Reshaping a minibinder against a Paenibacillus sigma-70 region 2 domain

A tyrosine marked one end of the site, its ring resting against the binder's first helix. It belonged to the target, an RNA polymerase sigma-70 region 2 domain-containing protein from Paenibacillus. Nothing here was measured: structures and binding effects alike were computational predictions.

Target sequence: MESRMSVSASEFAEYVEKYSGNIFTLCRLLLGQGSEAEEAAVKSFTELYIPYLRKGCDPQSFSLLAYRECIRHCFRIAQGRKASSTACLSWEDQLVHALRYGLRLPLAEISPILMKSMPELKAQLRQMRELLAAHEAAQPKSGLSAG

Starting binder sequence: SGGEGDRERERRNERALHEFAIRMIPRIQRFLREADEVSVRYLRRMRRAREAGDREEYERARRAHEEHKRRAREGLAELHAANRRELREIIASF

In silico complex, binder last:
């Protein structure tokens, strides 16, 4: 008969199997290639492990906690880097882009990860599409722009 | 009920499981990094072929990249199976 701790450890290993690819990819998208991305990915899981062995959690909560821990570690590392004068995108825009387009997660899954409503996420994505459309609409009438 | 011996055994078992996680998680991340490095090489080869207008080389690189991804998924599955086996052995010693 397996103890509760043994069952929790087996469940944790299964969740790491399921989510490790996405967590590594997310770290790489947010921090770039290198040891910092690997460190964030490893830390995302190892800091969840002891609490999980002691308390467990339902399966729906594990992915949420893993993504949030990953984002927290990536943010801490990003803040510790020397400030870059070329950093124009907000952290929140980088997150939504990485989760939606890099990992291809559905908005319903991204919503609880970022604690943003579905309408907020859709509006953020629409704003980006509107900026592209506005850029395109501003072309060909150069005489008007010069005047 | 838990005696002093039972609590000490529980702490040893918890430590063994924690040490397993410290081994398992970096193995997975190293595998994924190495697989990604190979993918980058294929993507660069595809880019060079596109820039040269060489459609046959582009398709060869694309197909090789797809085969690499298939092999990487298989290798990752084997790594997960090996990790599960090690974990089962650790638990069996409890």

That tyrosine, the target's Tyr49, initially met binder Leu17, His18 and Ala21. The 94-residue binder's first helix continued across the target's Val42, Phe45 and Phe24 to salt bridges with its Glu38 and Arg28, while the second helix reached target Glu17 and Ser6. Each trial made replacements in the working design, the best binder up to that point.

The first trial was Asn13Lys+Leu32Asp. Asn13 had grazed target Met5, and Leu32 had lain against target Phe24. The bottom line was no real change in predicted binding, and the starting binder stayed. The variant adopted a different pose, with Lys13 making no lasting contact and Asp32 just reaching target Leu53, so the tie said little about the original site.

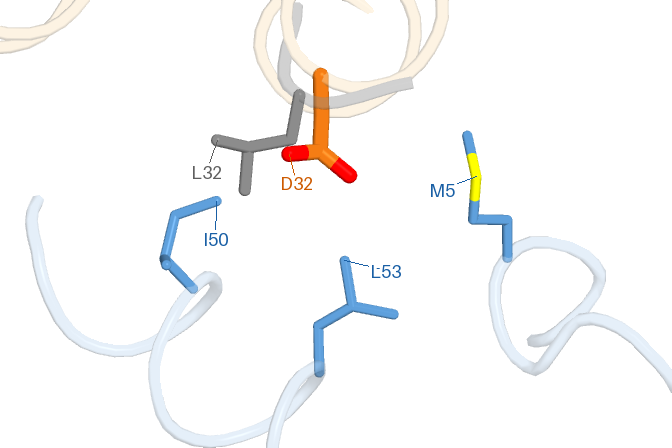
Leu32Asp with target Met5, Ile50 and Leu53, the old binder overlaid on the new pose (old side chain gray, new orange, target residues blue). The close-ups each come from a single predicted structure, whose polar contacts are dashed; the text follows the consensus of the predictions, so the two can differ.

Leu87Phe changed a second-helix residue that only brushed the target's Ala9, Ser10 and Ala13. Carrying it, the binder was predicted to interact far more weakly than the working design, and it was dropped. No reliable pose emerged. A rigid ring may have been hard to accommodate so close to the target helix.

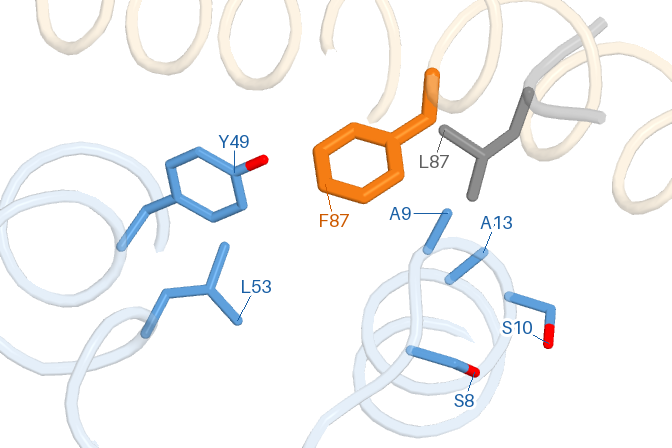
Leu87Phe with target Ala9, Ser10 and Ala13.

Glu34Leu+Arg45Gln altered first-helix positions that had no persistent contact with the target. Predicted binding far surpassed that of the working design, and the variant took its place. Neither new residue touched the target steadily either. Elsewhere, binder Ile25 gained target Val16, binder Gln29 hydrogen-bonded to target Ser20, and binder Arg33 reached target Gly34, while binder Arg84 lost its packing against target Glu17. The effect was presumably indirect, perhaps through how the helix settled, and could not be assigned to either replacement alone.

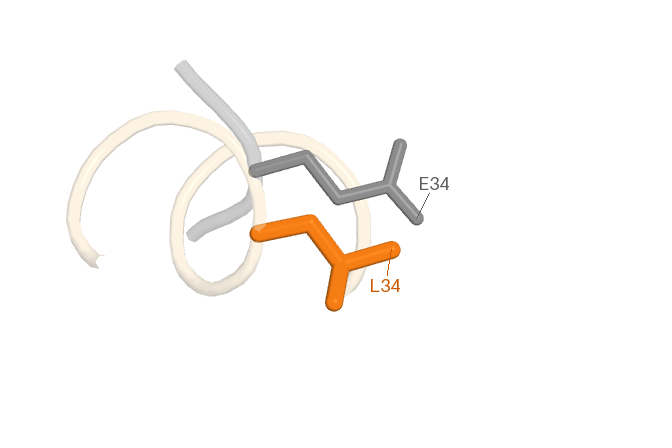
Glu34Leu, with no target residue near enough to be drawn.

Gln29Met replaced that mid-helix glutamine, which both hydrogen-bonded to target Ser20 and leaned on target Ala41 and Val42. The result was improved predicted binding, and this became the working design. Met29 packed against the same residues and added target Phe45. A flexible, nonpolar side chain probably suited this largely hydrophobic patch well enough to outweigh the lost hydrogen bond.

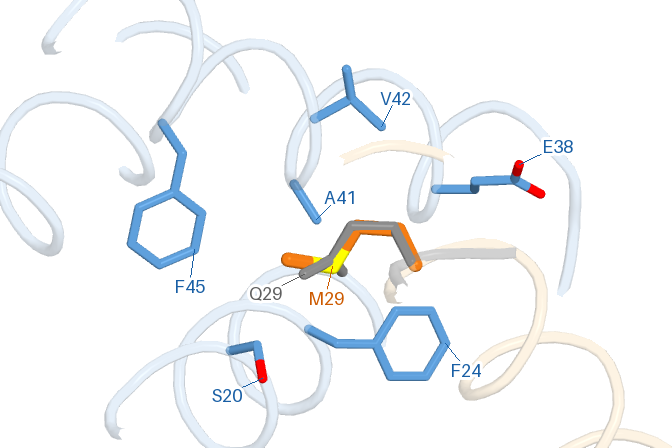
Gln29Met with target Ser20, Ala41, Val42 and Phe45.

Glu10Val+Glu14Gln removed acidic groups early in the first helix, where Glu10 had no regular partner and Glu14 rested on target Met5. The modelled interaction matched that of the working design, which was retained. Val10 picked up target Glu2, and Gln14 kept the methionine contact, suggesting that charge mattered little at this edge.

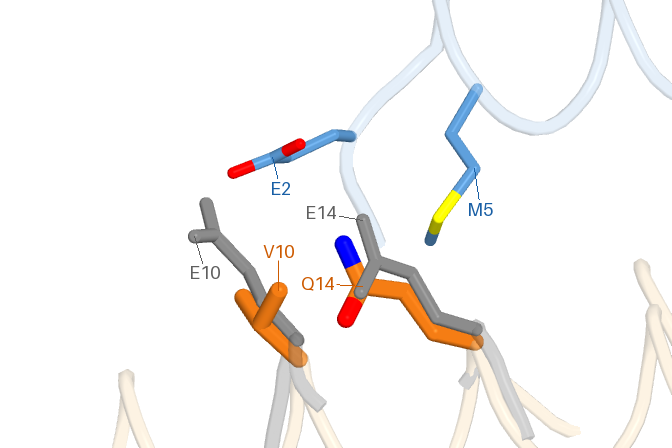
Glu10Val and Glu14Gln with target Glu2 and Met5.

Leu17Asp+Met29Gln changed the leucine lying on target Met5 and Ala9, and the methionine on target Ser20, Ala41, Val42 and Phe45. Predicted binding trailed far behind the working design, and the pair was discarded. The variant could not be placed with confidence. Restoring Gln29 probably cost something, but that glutamine had supported a pose before, so suspicion also fell on putting a carboxylate against nonpolar side chains.

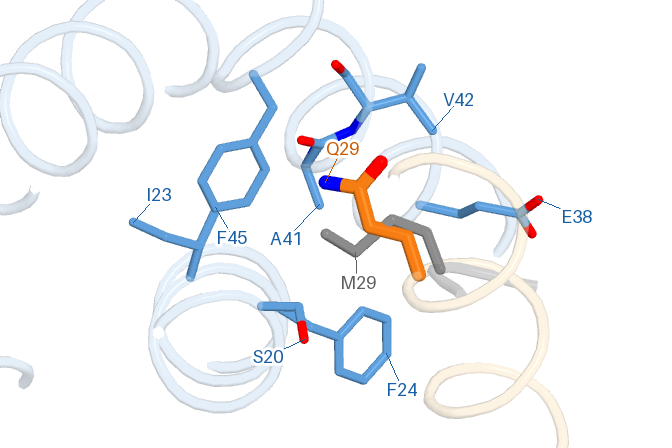
Met29Gln overlaid on the earlier pose, with target Ser20, Ala41, Val42 and Phe45.

His80Tyr enlarged a second-helix residue that sat against target Glu17. The verdict was much poorer predicted binding, and histidine stayed. Tyr80 hydrogen-bonded to that glutamate and touched target Ala13, but the pose shifted. Binder Glu14 and Leu17 traded target Met5 and Ala9 for target Arg54 and Leu53, and binder His18 lost its backbone hydrogen bond with target Tyr49. The longer ring seemingly gained its contacts by displacing the rest of the interface.

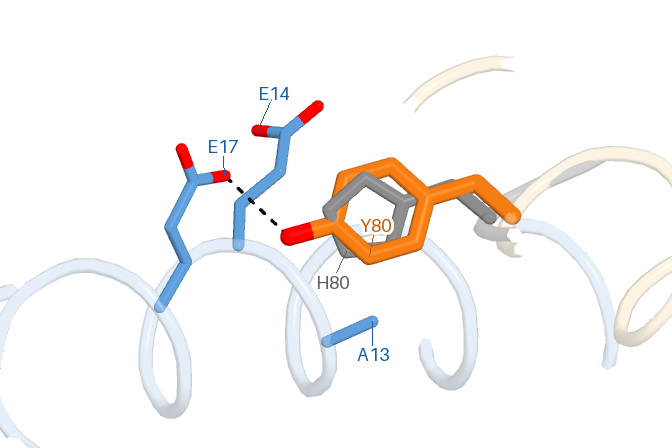
His80Tyr with target Ala13, Glu14 and Glu17, the old binder overlaid on the new pose.

In Ala16Ile+Glu37Asp, the alanine had no stable target contact and the glutamate lay against target Gln33. With both replacements, the computed interaction was about as strong as the working design's, and neither was adopted. Ile16 still found no partner. Asp37 formed a salt bridge with target Arg28, while binder Val40 lost target Gln33, apparently an even exchange at the rim.

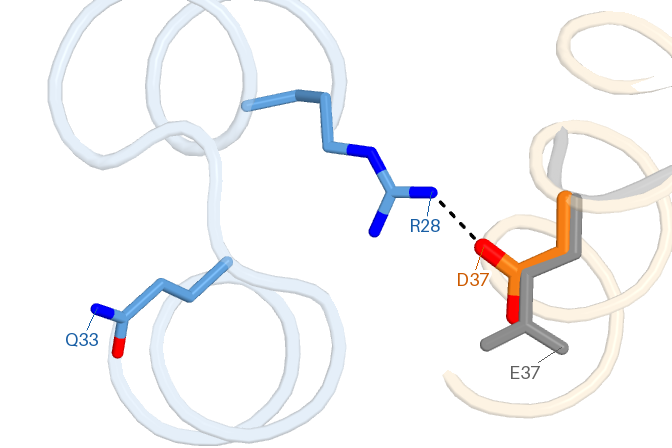
Glu37Asp with target Arg28 and Gln33.

Arg33Gln+Leu87Phe involved both helices. Arg33 had stretched across target Phe24, Gly34 and Ser35 and paired with target Glu38, while Leu87 now rested on target Ser10. Predicted binding fell far short of the working design, which stood. Gln33 still touched target Phe24 and Glu38 but lacked the salt bridge, Phe87 added target Ala9, and binder His18 lost its hydrogen bond. Since Phe87 had already fared badly alone, the cost of losing the arginine remained uncertain.

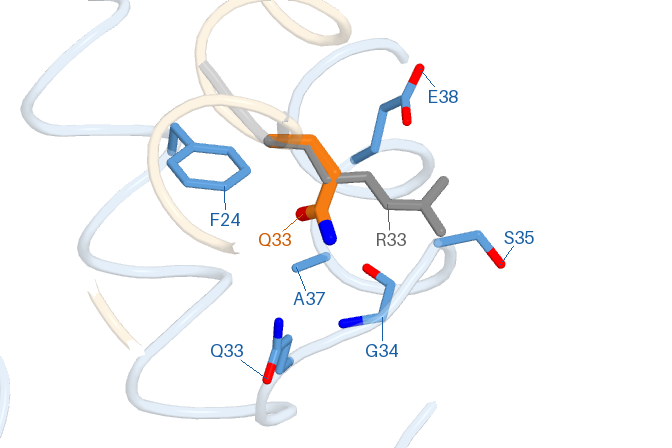
Arg33Gln with target Phe24, Gly34, Ser35 and Glu38.

Arg30Tyr replaced the other binder arginine that formed a salt bridge with target Glu38. Predicted binding was essentially unaffected, and Arg30 was kept. The tyrosine packed against the glutamate without any charge pairing. That salt bridge appeared dispensable, perhaps because binder Arg33 remained available to the same carboxylate.

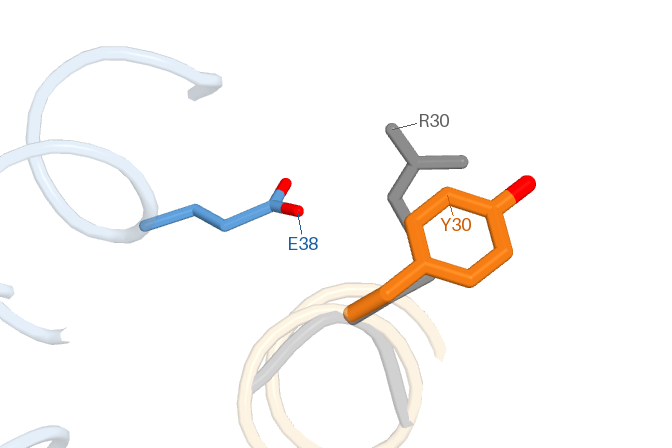
Arg30Tyr with target Glu38.

Ile25Thr+Leu87Lys changed the isoleucine nestled among target Phe12, Val16, Val42, Phe45 and Thr46, and the leucine on target Ser10. The variant's predicted interaction was on a par with the working design's, and it was not carried forward. Thr25 kept only target Val42 and Phe45, whereas Lys87 hydrogen-bonded to target Ser10 and formed a salt bridge with target Glu14. Nearby contacts rearranged, with binder Leu17 leaving target Met5 and binder Ala21 reaching target Phe12. The lysine's polar contacts may have offset thinner packing, or threonine's isoleucine-like branching may have sufficed.

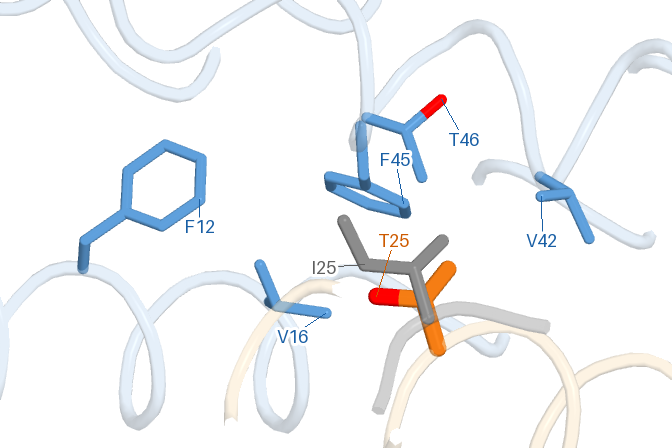
Ile25Thr with target Phe12, Val16, Val42, Phe45 and Thr46.

Leu17His+Ile28Phe put rings where Leu17 had met target Met5 and Ala9 and Ile28 had skimmed target Val16 and Ser20. Modelled binding lagged far behind the working design, so both were rejected. His17 retained the leucine's partners and added target Ser6, Phe28 met target Glu17, and binder Glu37 lost target Gln33. These contacts did not explain so large a drop.

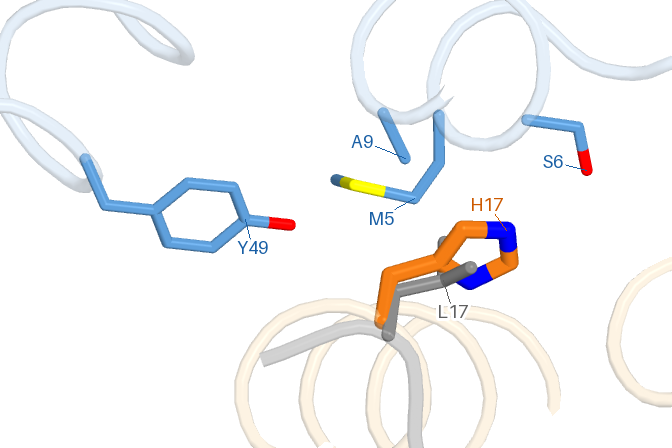
Leu17His with target Met5, Ser6, Ala9 and Tyr49.

Leu32Phe+Leu87Tyr replaced one leucine lying on target Ser20 and Phe24 and another on target Ser10. The outcome was poorer predicted binding, and the leucines stayed. Phe32 added target Gly21, Tyr87 hydrogen-bonded to the backbone of target Ser6 and Ser10, and binder Glu37 again lost target Gln33. The decline fitted the earlier trouble with a ring at position 87, although Phe32 could have contributed.

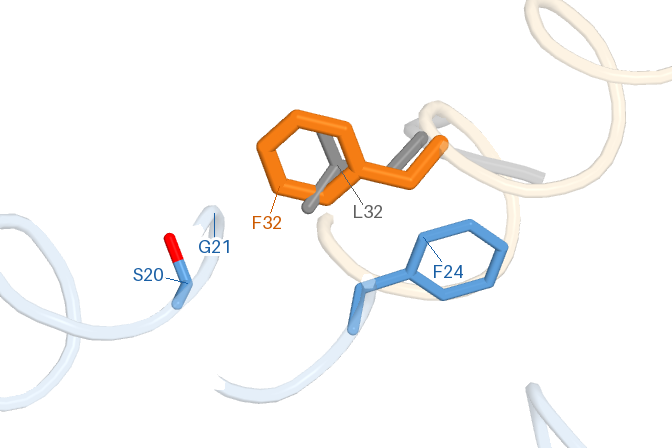
Leu32Phe with target Ser20, Gly21 and Phe24.

Glu10Lys+Ala21Leu reversed a charge with no steady partner and enlarged the alanine facing target Tyr49. The computed interaction matched that of the working design, which remained in place. Lys10 merely grazed target Met1. Leu21 extended to target Phe12 and Ala13, but binder Ile25 lost that phenylalanine, and binder His18 lost its hydrogen bond and its contact with target Ile50. The extra bulk seemed to redistribute packing without improving it.

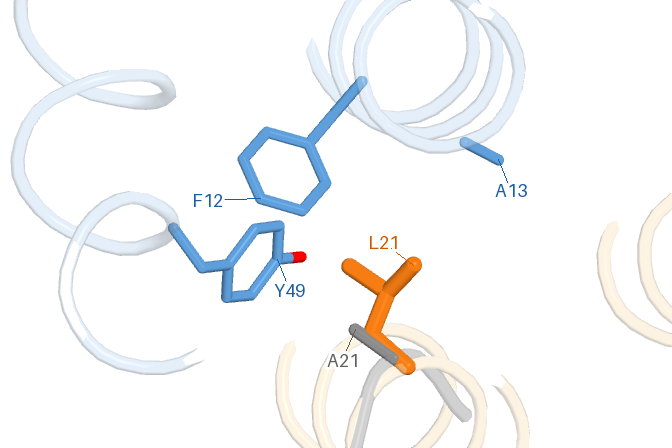
Ala21Leu with target Phe12, Ala13 and Tyr49.

Ile25Asn altered only the residue surrounded by target Phe12, Val16, Val42, Phe45 and Thr46. Predicted binding was far below that of the working design, and isoleucine was retained. There was no trustworthy pose to inspect. Asparagine is more polar than the threonine tolerated earlier and lacks its methyl group, so it probably suited this hydrophobic cluster poorly.

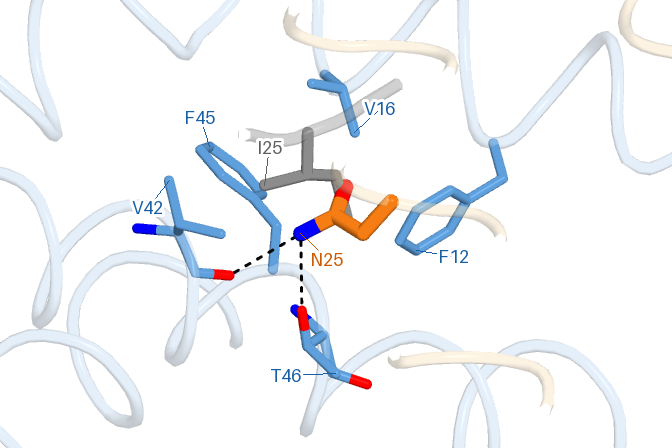
Ile25Asn with target Phe12, Val16, Val42, Phe45 and Thr46.

Leu17Ile+Ile25Lys changed that same isoleucine along with the leucine on target Met5 and Ala9. The upshot was much poorer predicted binding, and the variant was set aside. Again no dependable pose was found. Burying a charge at position 25 was the likelier cause, though the altered branching of Ile17 could not be excluded.

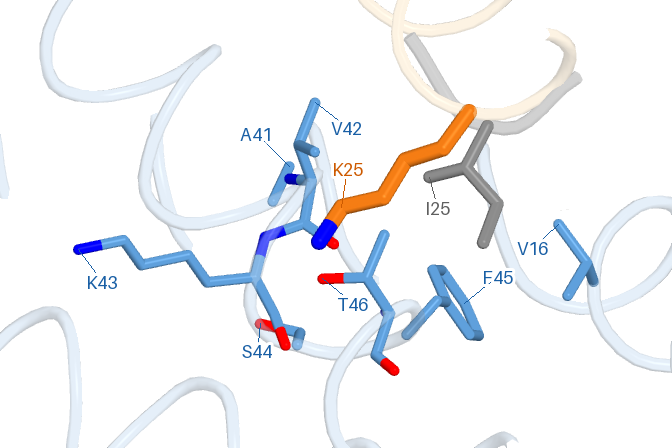
Ile25Lys overlaid on the earlier pose, with target Val16, Val42, Phe45 and Thr46.

Glu14Asp shortened the binder side chain resting on target Met5. Its predicted interaction resembled that of the working design, and glutamate stayed. Asp14 preserved the contact, and binder Ile91 gained target Glu2. As with glutamine earlier, this peripheral position seemed undemanding.

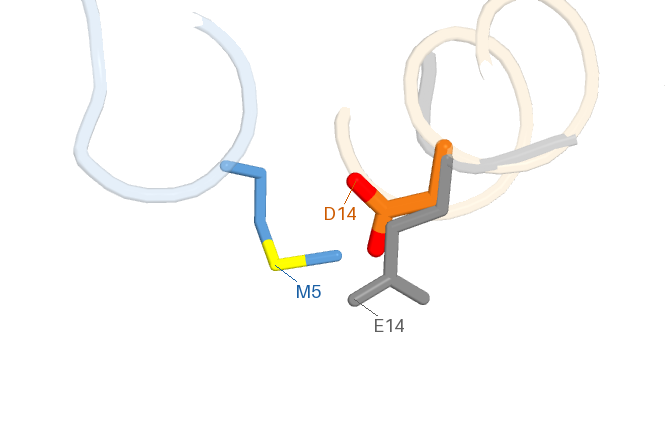
Glu14Asp with target Met5.

The best design overall carried Gln29Met+Glu34Leu+Arg45Gln. It was predicted to bind far better than the starting binder, with a confidently modelled interface.

Final binder sequence: SGGEGDRERERRNERALHEFAIRMIPRIMRFLRLADEVSVRYLRQMRRAREAGDREEYERARRAHEEHKRRAREGLAELHAANRRELREIIASF

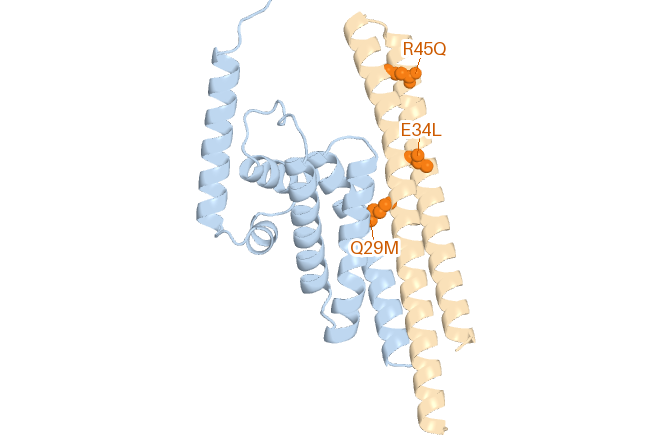
The final complex, with the target pale blue, the binder pale orange and side chains differing from the start as orange spheres.

For this target, the predictions favored a helix presenting nonpolar side chains to the patch around its Val16, Val42 and Phe45, with isoleucine at binder position 25 and methionine at 29. Threonine at 25 was tolerated alongside Lys87, whereas the asparagine and lysine variants lost the pose. Leucine was the safest choice at 17, against target Met5 and Ala9, although no trial changed it alone. Leu34 and Gln45 were favored as a pair despite lying outside the interface.

Around that core, the favored design kept binder His18 and Ala21 on target Tyr49, binder Leu32 on target Phe24, and salt bridges from binder Arg33, Asp36 and Arg84 to target Glu38, Arg28 and Glu17, respectively, though their individual contributions were not isolated. Binder positions 10, 14, 16, 30 and 37 accepted changes without predicted gain. On the second helix, the predictions favored histidine at 80 and a nonaromatic side chain at 87. The things to avoid were larger rings at those positions and amides or charges in the hydrophobic center.